# Mutating a nanobody against a DUF559 domain-containing protein

The surface this nanobody covers is a patch of helices and connecting loops, with exposed aromatic side chains and several lysines. It belongs to a DUF559 domain-containing protein from Candidatus Nitrosotenuis chungbukensis.

Target (possibly one domain of the protein): MFSKKKRSEIMSKIKSKNTKLDCSMAKILTKSHFTFRQYPKIFGNPDFVVKKKVVVFCDSSFWHGRNWRKLKQKLSRGNNPQYWVSHIAKNKKRDKMVNKKMRNDGYIVVRFWDTDVYKRPEWCIDEIKKALK

Starting nanobody: QVQLVESGGGSVQAGGSLRLSCAASGVDYIPDAYGWFRQAPGKQREFVAAISDERGETYYADSVKGRFTITRDNAKNTMYLQMDSLKPEDTAVYYCNALGLKSWLDLEDYWGQGTQVTVSS

Structure prediction before any mutation:
Amino acid sequence: MFSKKKRSEIMSKIKSKNTKLDCSMAKILTKSHFTFRQYPKIFGNPDFVVKKKVVVFCDSSFWHGRNWRKLKQKLSRGNNPQYWVSHIAKNKKRDKMVNKKMRNDGYIVVRFWDTDVYKRPEWCIDEIKKALK
Amino acid sequence: QVQLVESGGGSVQAGGSLRLSCAASGVDYIPDAYGWFRQAPGKQREFVAAISDERGETYYADSVKGRFTITRDNAKNTMYLQMDSLKPEDTAVYYCNALGLKSWLDLEDYWGQGTQVTVSS
Repeated sequence: MFSKKKRSEIMSKIKSKNTKLDCSMAKILTKSHFTFRQYPKIFGNPDFVVKKKVVVFCDSSFWHGRNWRKLKQKLSRGNNPQYWVSHIAKNKKRDKMVNKKMRNDGYIVVRFWDTDVYKRPEWCIDEIKKALK
Repeated sequence: QVQLVESGGGSVQAGGSLRLSCAASGVDYIPDAYGWFRQAPGKQREFVAAISDERGETYYADSVKGRFTITRDNAKNTMYLQMDSLKPEDTAVYYCNALGLKSWLDLEDYWGQGTQVTVSS
């Protein structure tokens, strides 16, 4: 049995930070001796800002629609396709708008797929180095 | 083999609260999303809420925004739907759904059996 206070306490434990993906990127940045801030409080909510210049987003392939044409086809054959297709399409549209706004604000925007962060950490570092030059 | 088990349904007076749980078993990976859908008698199944994988990003149907909160406990492989300020219009069978890419092209979609929520005036 949960009291009103207990239910409120449970809800306050919602967690949206320090994911496996974000932790992996943070390790990569730390090992490469980058100066960065995680979860900076700026428009667009990037996962990192490197040297106050390069913002980094680490994107789920599912929720940000990697290879969207193929993913959309698979979702369209499943249950409730309009729900999933609509939400991912909205995320992709939001991502484009955020990228544009942040670039207009003077940031260089870099986005990595979850799989690239896990499988190709050296490539991720090279892309951030390119963005910093 | 993957089983989703809902619990927490029941009857409540308008203005009351209920908390639904969805426990996943037989899962050898973390789904990209958990969702709640509901179906009232004579109506099509409709989306209620969803929560993403490790980031915990949430999305809600307009009819439940501000009243319902979805959360996830990855350690327990369990999702929750806190339903506050319940209305008679919320009366429905609520279904838990899990969806994700087991591999890049291997999309999986799982549904629970449903749990009844009844809100009386």

All structures and binding changes here come from a structure prediction model, and none is measured. Numbering is sequential along each chain, without an antibody scheme. Mutations are always in the binder, and each mutant is compared with the working design, the best so far.

## Asp53→Leu/Tyr59→Thr/Leu99→Asn

In CDR2, Asp53 grazes target Trp63 and Tyr59 rests on target His87. CDR3's Leu99 lies against target Phe62 and Trp84. The mutations leave an equally good predicted binder and are not kept.

Leu53 has no steady contact, and Asn99 loses Trp84. Thr59 keeps His87 and hydrogen-bonds to target Tyr83, so gains and losses may cancel.

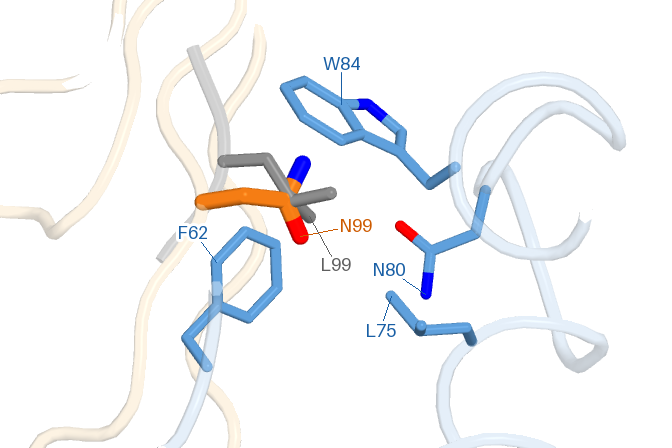
Leu99→Asn near target Phe62 and Trp84, with the old side chain gray, the new one orange and target residues blue. These views use one predicted model apiece and draw its polar contacts as dashes; the text counts only contacts that most of the models share.

## Trp104→Gly

CDR3's Trp104 leans on target Arg66 and Asn67. Carrying glycine, the binder improves in predicted binding and becomes the working design.

The pose shifts, and Gly104 only brushes target Ser61, Arg66 and Thr115. Removing the side chain may let the loop settle better.

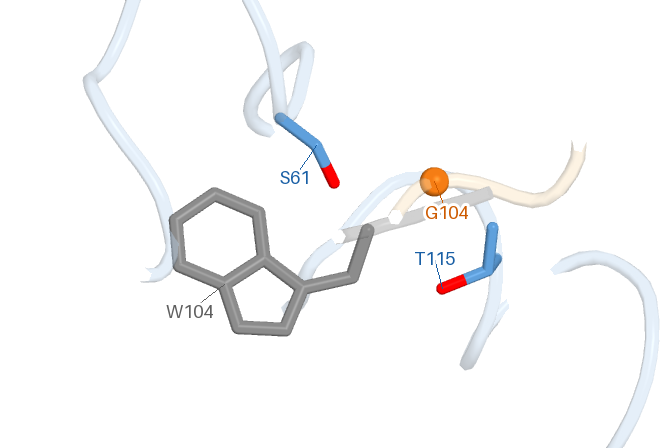
Trp104→Gly near target Ser61 and Thr115, with the old binder laid onto the new pose.

## Asp32→Ser/Ser103→Met

CDR1's Asp32 touches target Phe62, makes a backbone hydrogen bond to Trp63 and sits near the like-charged Asp114. CDR3's Ser103 skims target Thr115 and Lys119. After these mutations, the model says, the binder likely binds more loosely.

Ser32 keeps the Phe62 and Trp63 contacts, and Met103 presses against Thr115 and Lys119. The contacts don't explain the loss.

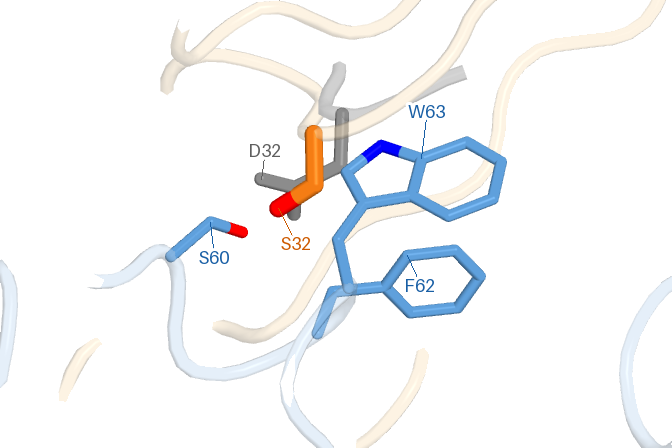
Asp32→Ser beside target Ser60, Phe62 and Trp63.

## Asp32→Ala/Leu107→Glu

Asp32 still contacts target Phe62 and Trp63, while CDR3's Leu107 nestles among target Phe62, Leu71, Lys74 and Leu75. Modeling suggests that the mutant loses a great deal of affinity.

It cannot be placed reliably on the target. A charge in this largely hydrophobic site is a plausible cause, though Ala32 may contribute.

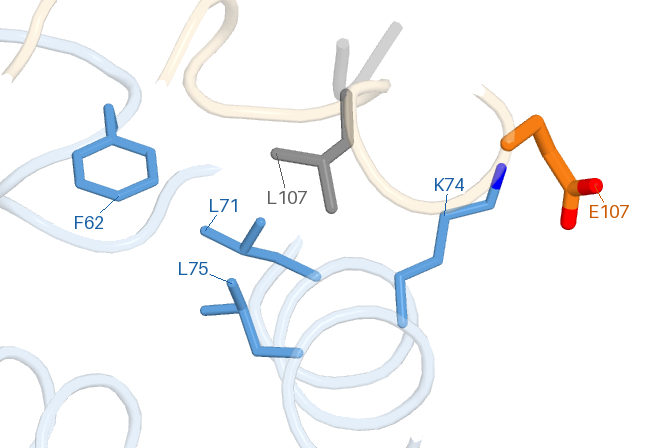
Leu107→Glu, laid onto the earlier pose, among target Phe62, Leu71, Lys74 and Leu75.

## Ser52→Asn/Ser103→Asn

CDR2's Ser52 sits against target Trp63, and Ser103 is just within reach of target Thr115 and Lys119. Per the model, the pair probably enhances recognition greatly, and both are carried forward.

Each asparagine keeps the same neighbors, while the binder's framework Phe37 gains target Tyr83. Slightly better seating is possible, but neither mutation can be credited alone.

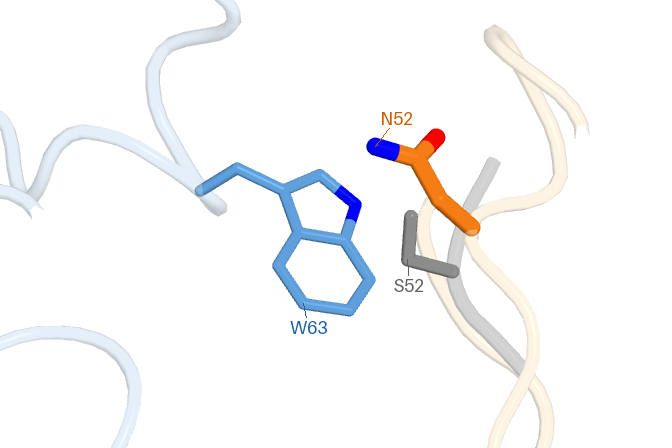
Ser52→Asn against target Trp63.

## Glu54→Met/Arg55→Trp

In CDR2, both residues touch target Thr19. Arg55 also forms salt bridges with target Asp22 and Asp47 and hydrogen bonds to the Ser16 and Cys58 backbones. The mutations leave a much weaker predicted binder.

The pose shifts: Met54 meets target Asn18, Ser60 and Trp63, and Trp55 meets His64 and Asn91. Binder Phe37 loses target Tyr83 and Trp84, suggesting that the new bulk pulls the framework off these rings.

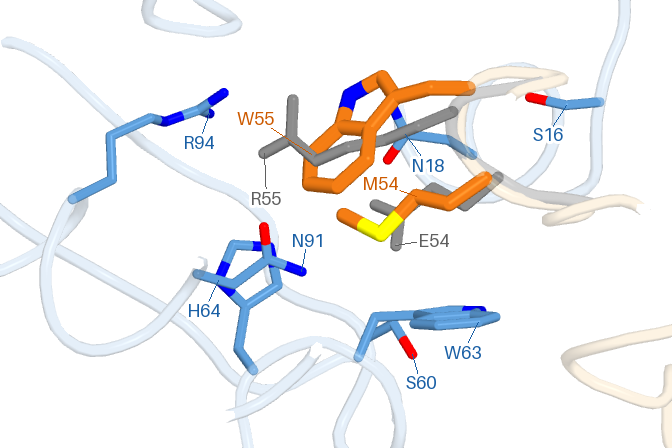
Glu54→Met/Arg55→Trp near target Asn18, Trp63, His64 and Asn91, with the old binder laid onto the new pose.

## Gly100→Ile/Leu105→Gly

These CDR3 residues lightly touch target Phe62 and Asn67, respectively. Carrying both mutations, the binder is badly impaired in predicted binding.

Ile100 finds no steady partner, and Gly105 grazes target Lys74. Binder Asp106 gains a salt bridge to Lys74, but binder Asn97 loses its hydrogen bond to target Trp84. A changed loop shape may be responsible.

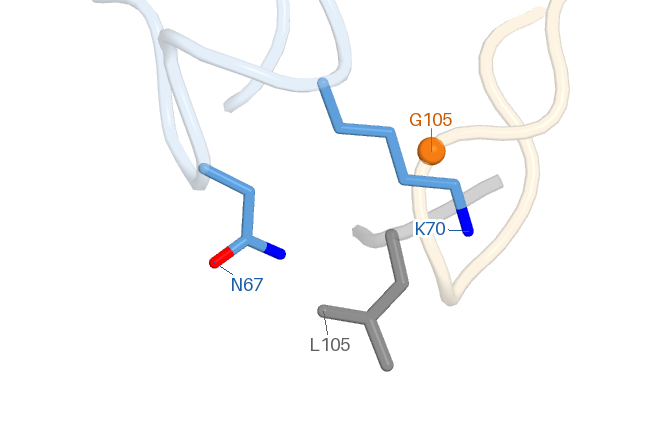
Leu105→Gly near target Asn67 and Lys70.

## Asp53→Trp/Leu99→Val

Asp53 now has no steady contact, and Leu99 lies against target Phe62 and Trp84. After these mutations, the binder likely binds tighter in the model, making this the working design.

Trp53 also lacks a steady partner, and Val99 keeps both rings. Valine may fit them more compactly, but the contacts give no clear explanation.

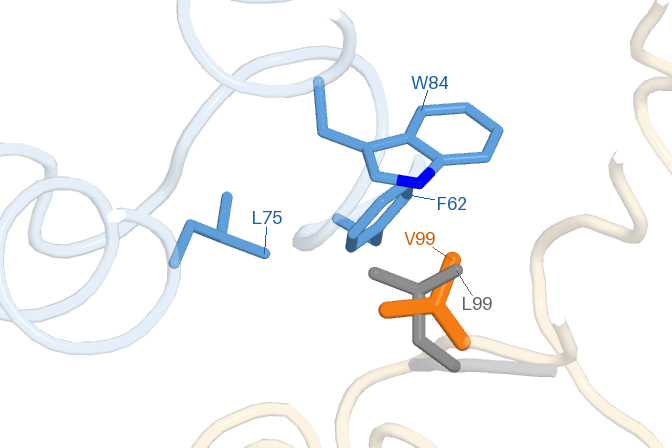
Leu99→Val beside target Phe62, Leu75 and Trp84.

## Ala33→Pro/Gly56→Ser/Leu101→Tyr

CDR1's Ala33 fits against target Trp63 and Trp84, and CDR2's Gly56 grazes target Ser16. CDR3's Leu101 contacts target Ser61, Phe62 and Leu71. Modeling suggests a large loss of affinity.

In a shifted pose, Pro33 trades Trp63 for Phe62, Ser56 has no steady contact, and Tyr101 leaves Phe62 and Leu71 for target Arg66. Binder Asp32 loses its backbone bond to Trp63, perhaps because the neighboring proline constrains CDR1.

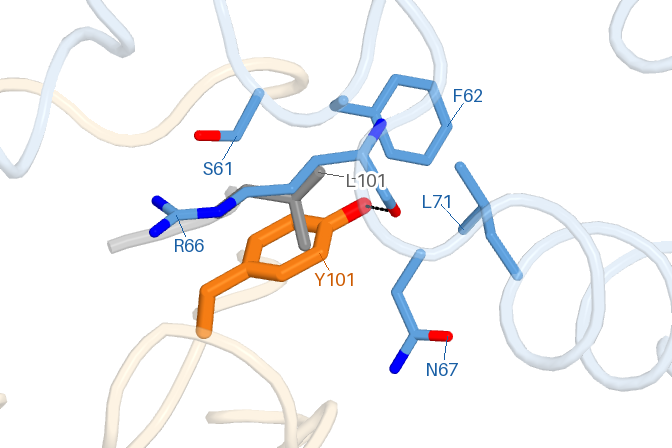
Leu101→Tyr near target Ser61, Phe62, Arg66 and Leu71, with the old binder laid onto the new pose.

## Tyr34→Met/Arg55→Ser/Asp109→Tyr

CDR1's Tyr34 skims target Trp84. Arg55 bridges to target Asp22 and Asp47 but sits near the positive Lys15. CDR3's Asp109 hydrogen-bonds to target Asn80. Per the model, the trio probably enhances recognition, and it is kept.

Met34 still skims Trp84, Ser55 only brushes target Ser16 and Thr19, and Tyr109 lies against target Leu75, Asn80 and Trp84. That added packing may outweigh the lost salt bridges, which are dispensable in this combination.

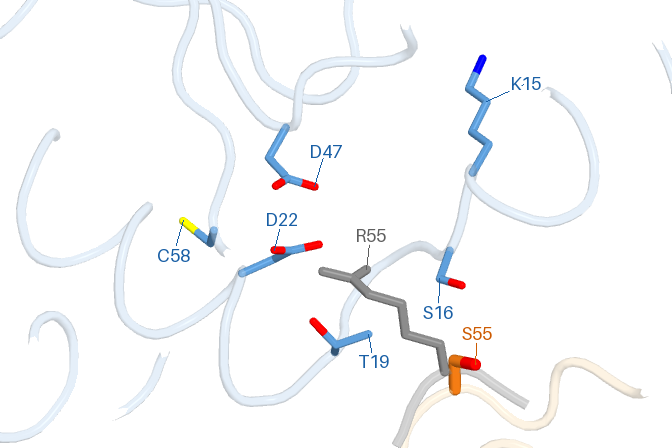
Arg55→Ser near target Lys15, Ser16, Asp22 and Asp47.

## Ile51→Trp/Tyr59→Ile/Leu101→Glu

CDR2's Ile51 grazes target Trp63, Tyr59 spans target Trp63 and His87, and Leu101 contacts target Ser61, Phe62 and Leu71. The mutations leave a far weaker predicted binder.

The pose moves. Trp51 has no steady contact, Ile59 swaps Trp63 for target Tyr83, and binder Phe37 loses target Pro81 and Tyr83. Glu101 keeps the same neighbors, which probably suit a charge poorly.

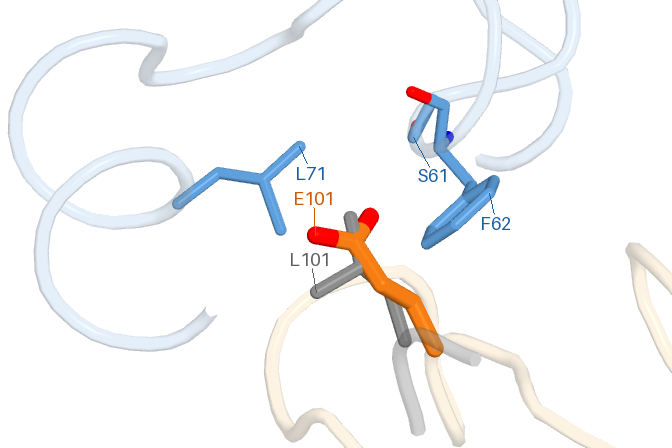
Leu101→Glu beside target Ser61, Phe62 and Leu71.

## Tyr59→Phe/Gly100→Arg

Tyr59 rests on target Trp63 and His87, and Gly100 skims target Phe62. Carrying these mutations, the binder is about unchanged in predicted binding, so the working design stays.

Phe59 keeps both contacts, suggesting the hydroxyl is unnecessary. Arg100 has no steady partner, and its length is apparently tolerated.

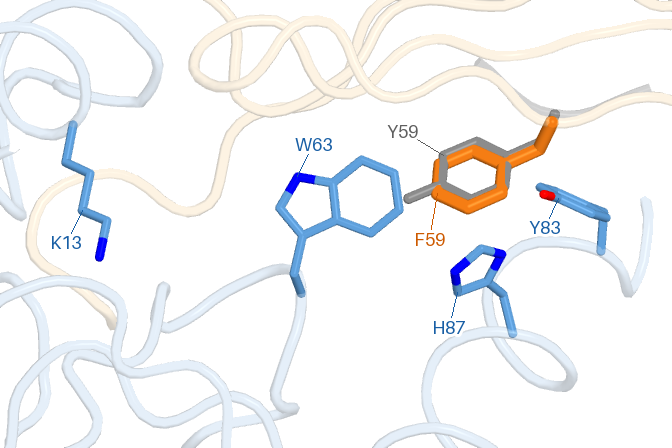
Tyr59→Phe near target Trp63, Tyr83 and His87.

## Ile51→Val/Gly104→Thr

Ile51 lightly touches target Trp63, as Gly104 does target Ser61, Arg66 and Thr115. After these mutations, the modeled binder likely binds much more loosely.

Val51 still grazes Trp63, while Thr104 only brushes target Asn67. The pose shifts, and binder Phe37 and Arg45 lose target Pro81. Together with the tryptophan comparison, this suggests position 104 does best without a side chain.

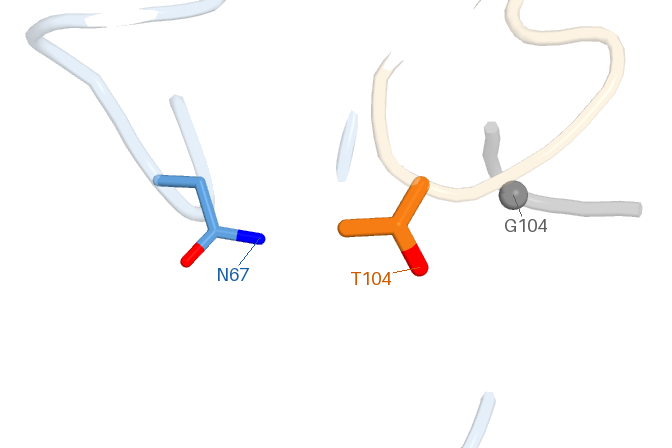
Gly104→Thr near target Asn67, with the old binder laid onto the new pose.

## Ser55→His/Tyr59→Ile/Leu107→Asp

Ser55 skims target Ser16 and Thr19, Tyr59 contacts target Trp63 and His87, and Leu107 lies along target Lys74 and Leu75. Modeling suggests that affinity drops sharply.

No dependable binding position emerges. An acid at 107 is again suspect, although Ile59 has also appeared in a much poorer mutant.

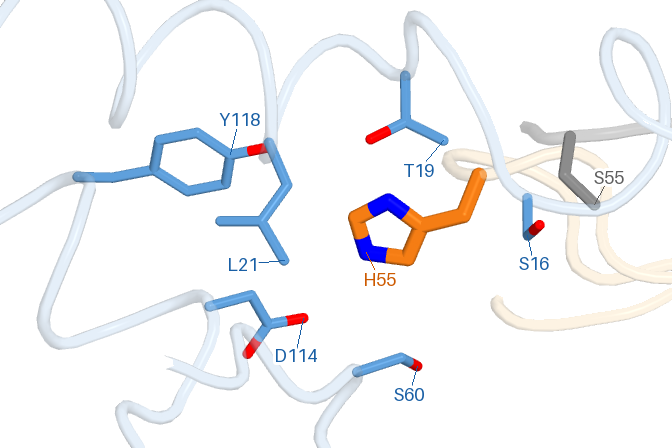
Ser55→His near target Ser16, Thr19 and Leu21.

## Ala33→Phe/Gly100→Trp/Asn103→Tyr

Ala33 sits against target Trp63 and Trp84. Gly100 grazes target Phe62, and Asn103 grazes target Thr115 and Lys119. Per the model, these mutations probably impair recognition severely.

The complex is too uncertain to read contacts from. Crowding is plausible, especially where a phenyl ring replaces alanine against the tryptophans.

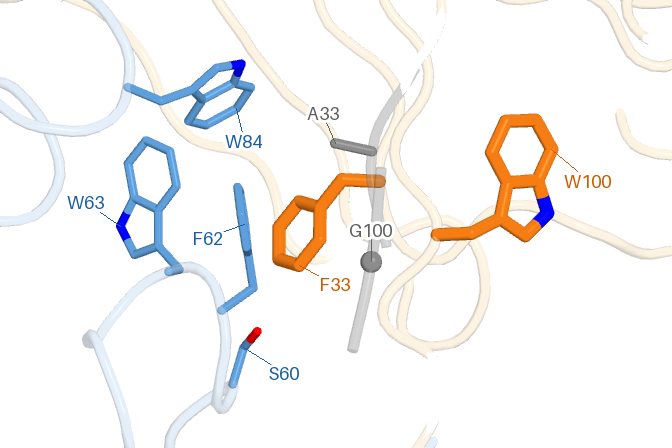
Ala33→Phe/Gly100→Trp near target Phe62, Trp63 and Trp84.

## Glu57→Gly/Leu107→His

CDR2's Glu57 has no steady contact, whereas Leu107 rests against target Lys74 and Leu75. The pair leaves a much weaker predicted binder.

The model cannot settle on a placement. Polar histidine probably replaces leucine's packing poorly, though glycine could also loosen CDR2.

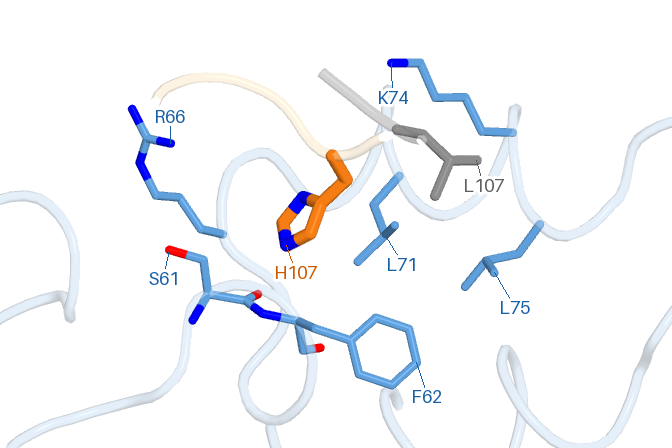
Leu107→His near target Phe62, Leu71, Lys74 and Leu75.

## Ala33→Leu/Asn52→Glu

Both residues contact target Trp63, and Ala33 also touches target Trp84. Carrying these mutations, the binder is strongly impaired in predicted binding.

Leu33 keeps both tryptophans, and Glu52 adds a hydrogen bond to target His87. However, the pose shifts and binder Phe37 loses target Tyr83 and Trp84. The larger side chains may wedge the surfaces apart.

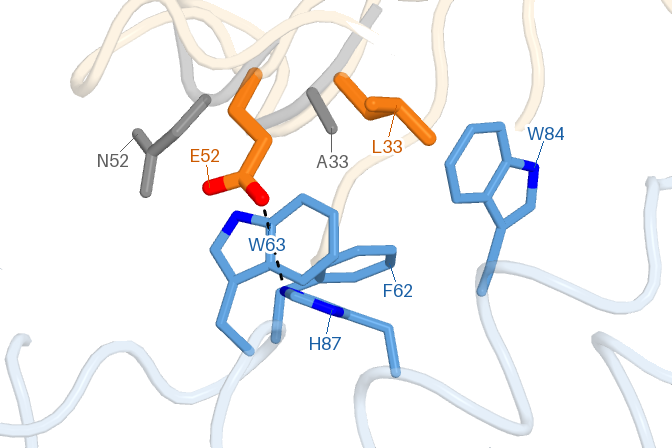
Ala33→Leu/Asn52→Glu near target Trp63, Trp84 and His87.

## The best design

The best design carries Tyr34→Met/Ser52→Asn/Asp53→Trp/Arg55→Ser/Leu99→Val/Ser103→Asn/Trp104→Gly/Asp109→Tyr. It is predicted to bind far better than the start, with a confidently modeled interface.

Final sequence: QVQLVESGGGSVQAGGSLRLSCAASGVDYIPDAMGWFRQAPGKQREFVAAINWESGETYYADSVKGRFTITRDNAKNTMYLQMDSLKPEDTAVYYCNAVGLKNGLDLEYYWGQGTQVTVSS

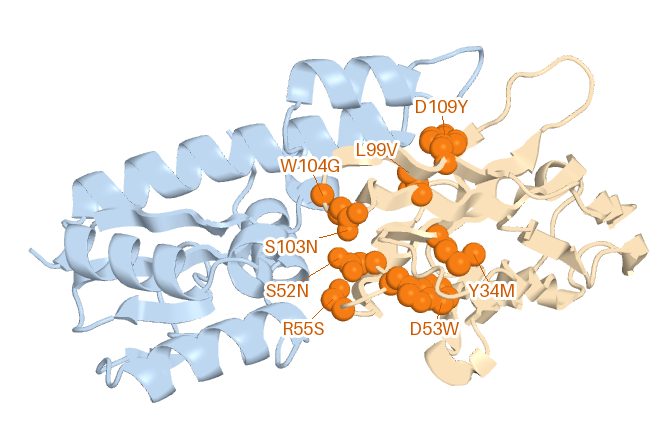
The final complex, with the target pale blue, the binder pale orange and side chains that differ from the start as orange spheres.

## What this target wants

The predictions favor close packing around target Phe62, Trp63 and Trp84. On the binder, that means small Ala33, neutral Asn52, compact Val99 and the Asp32 backbone bond to Trp63. Hydrophobic Leu101, Leu107 and Tyr109 extend the contact to target Leu71 and Leu75. Framework Phe37, Arg45, Phe47 and Trp111 cover the target's Asn80 to Trp84 stretch. Tyrosine or phenylalanine at binder position 59 spans target Trp63 and His87.

The predictions also favor glycine at binder position 104, asparagine at 103 and serine at 55. They disfavor bulk at 33, charged or polar residues at 107, and replacing Leu101. Only Trp104→Gly is tested alone, so the other preferences are inferred from combinations.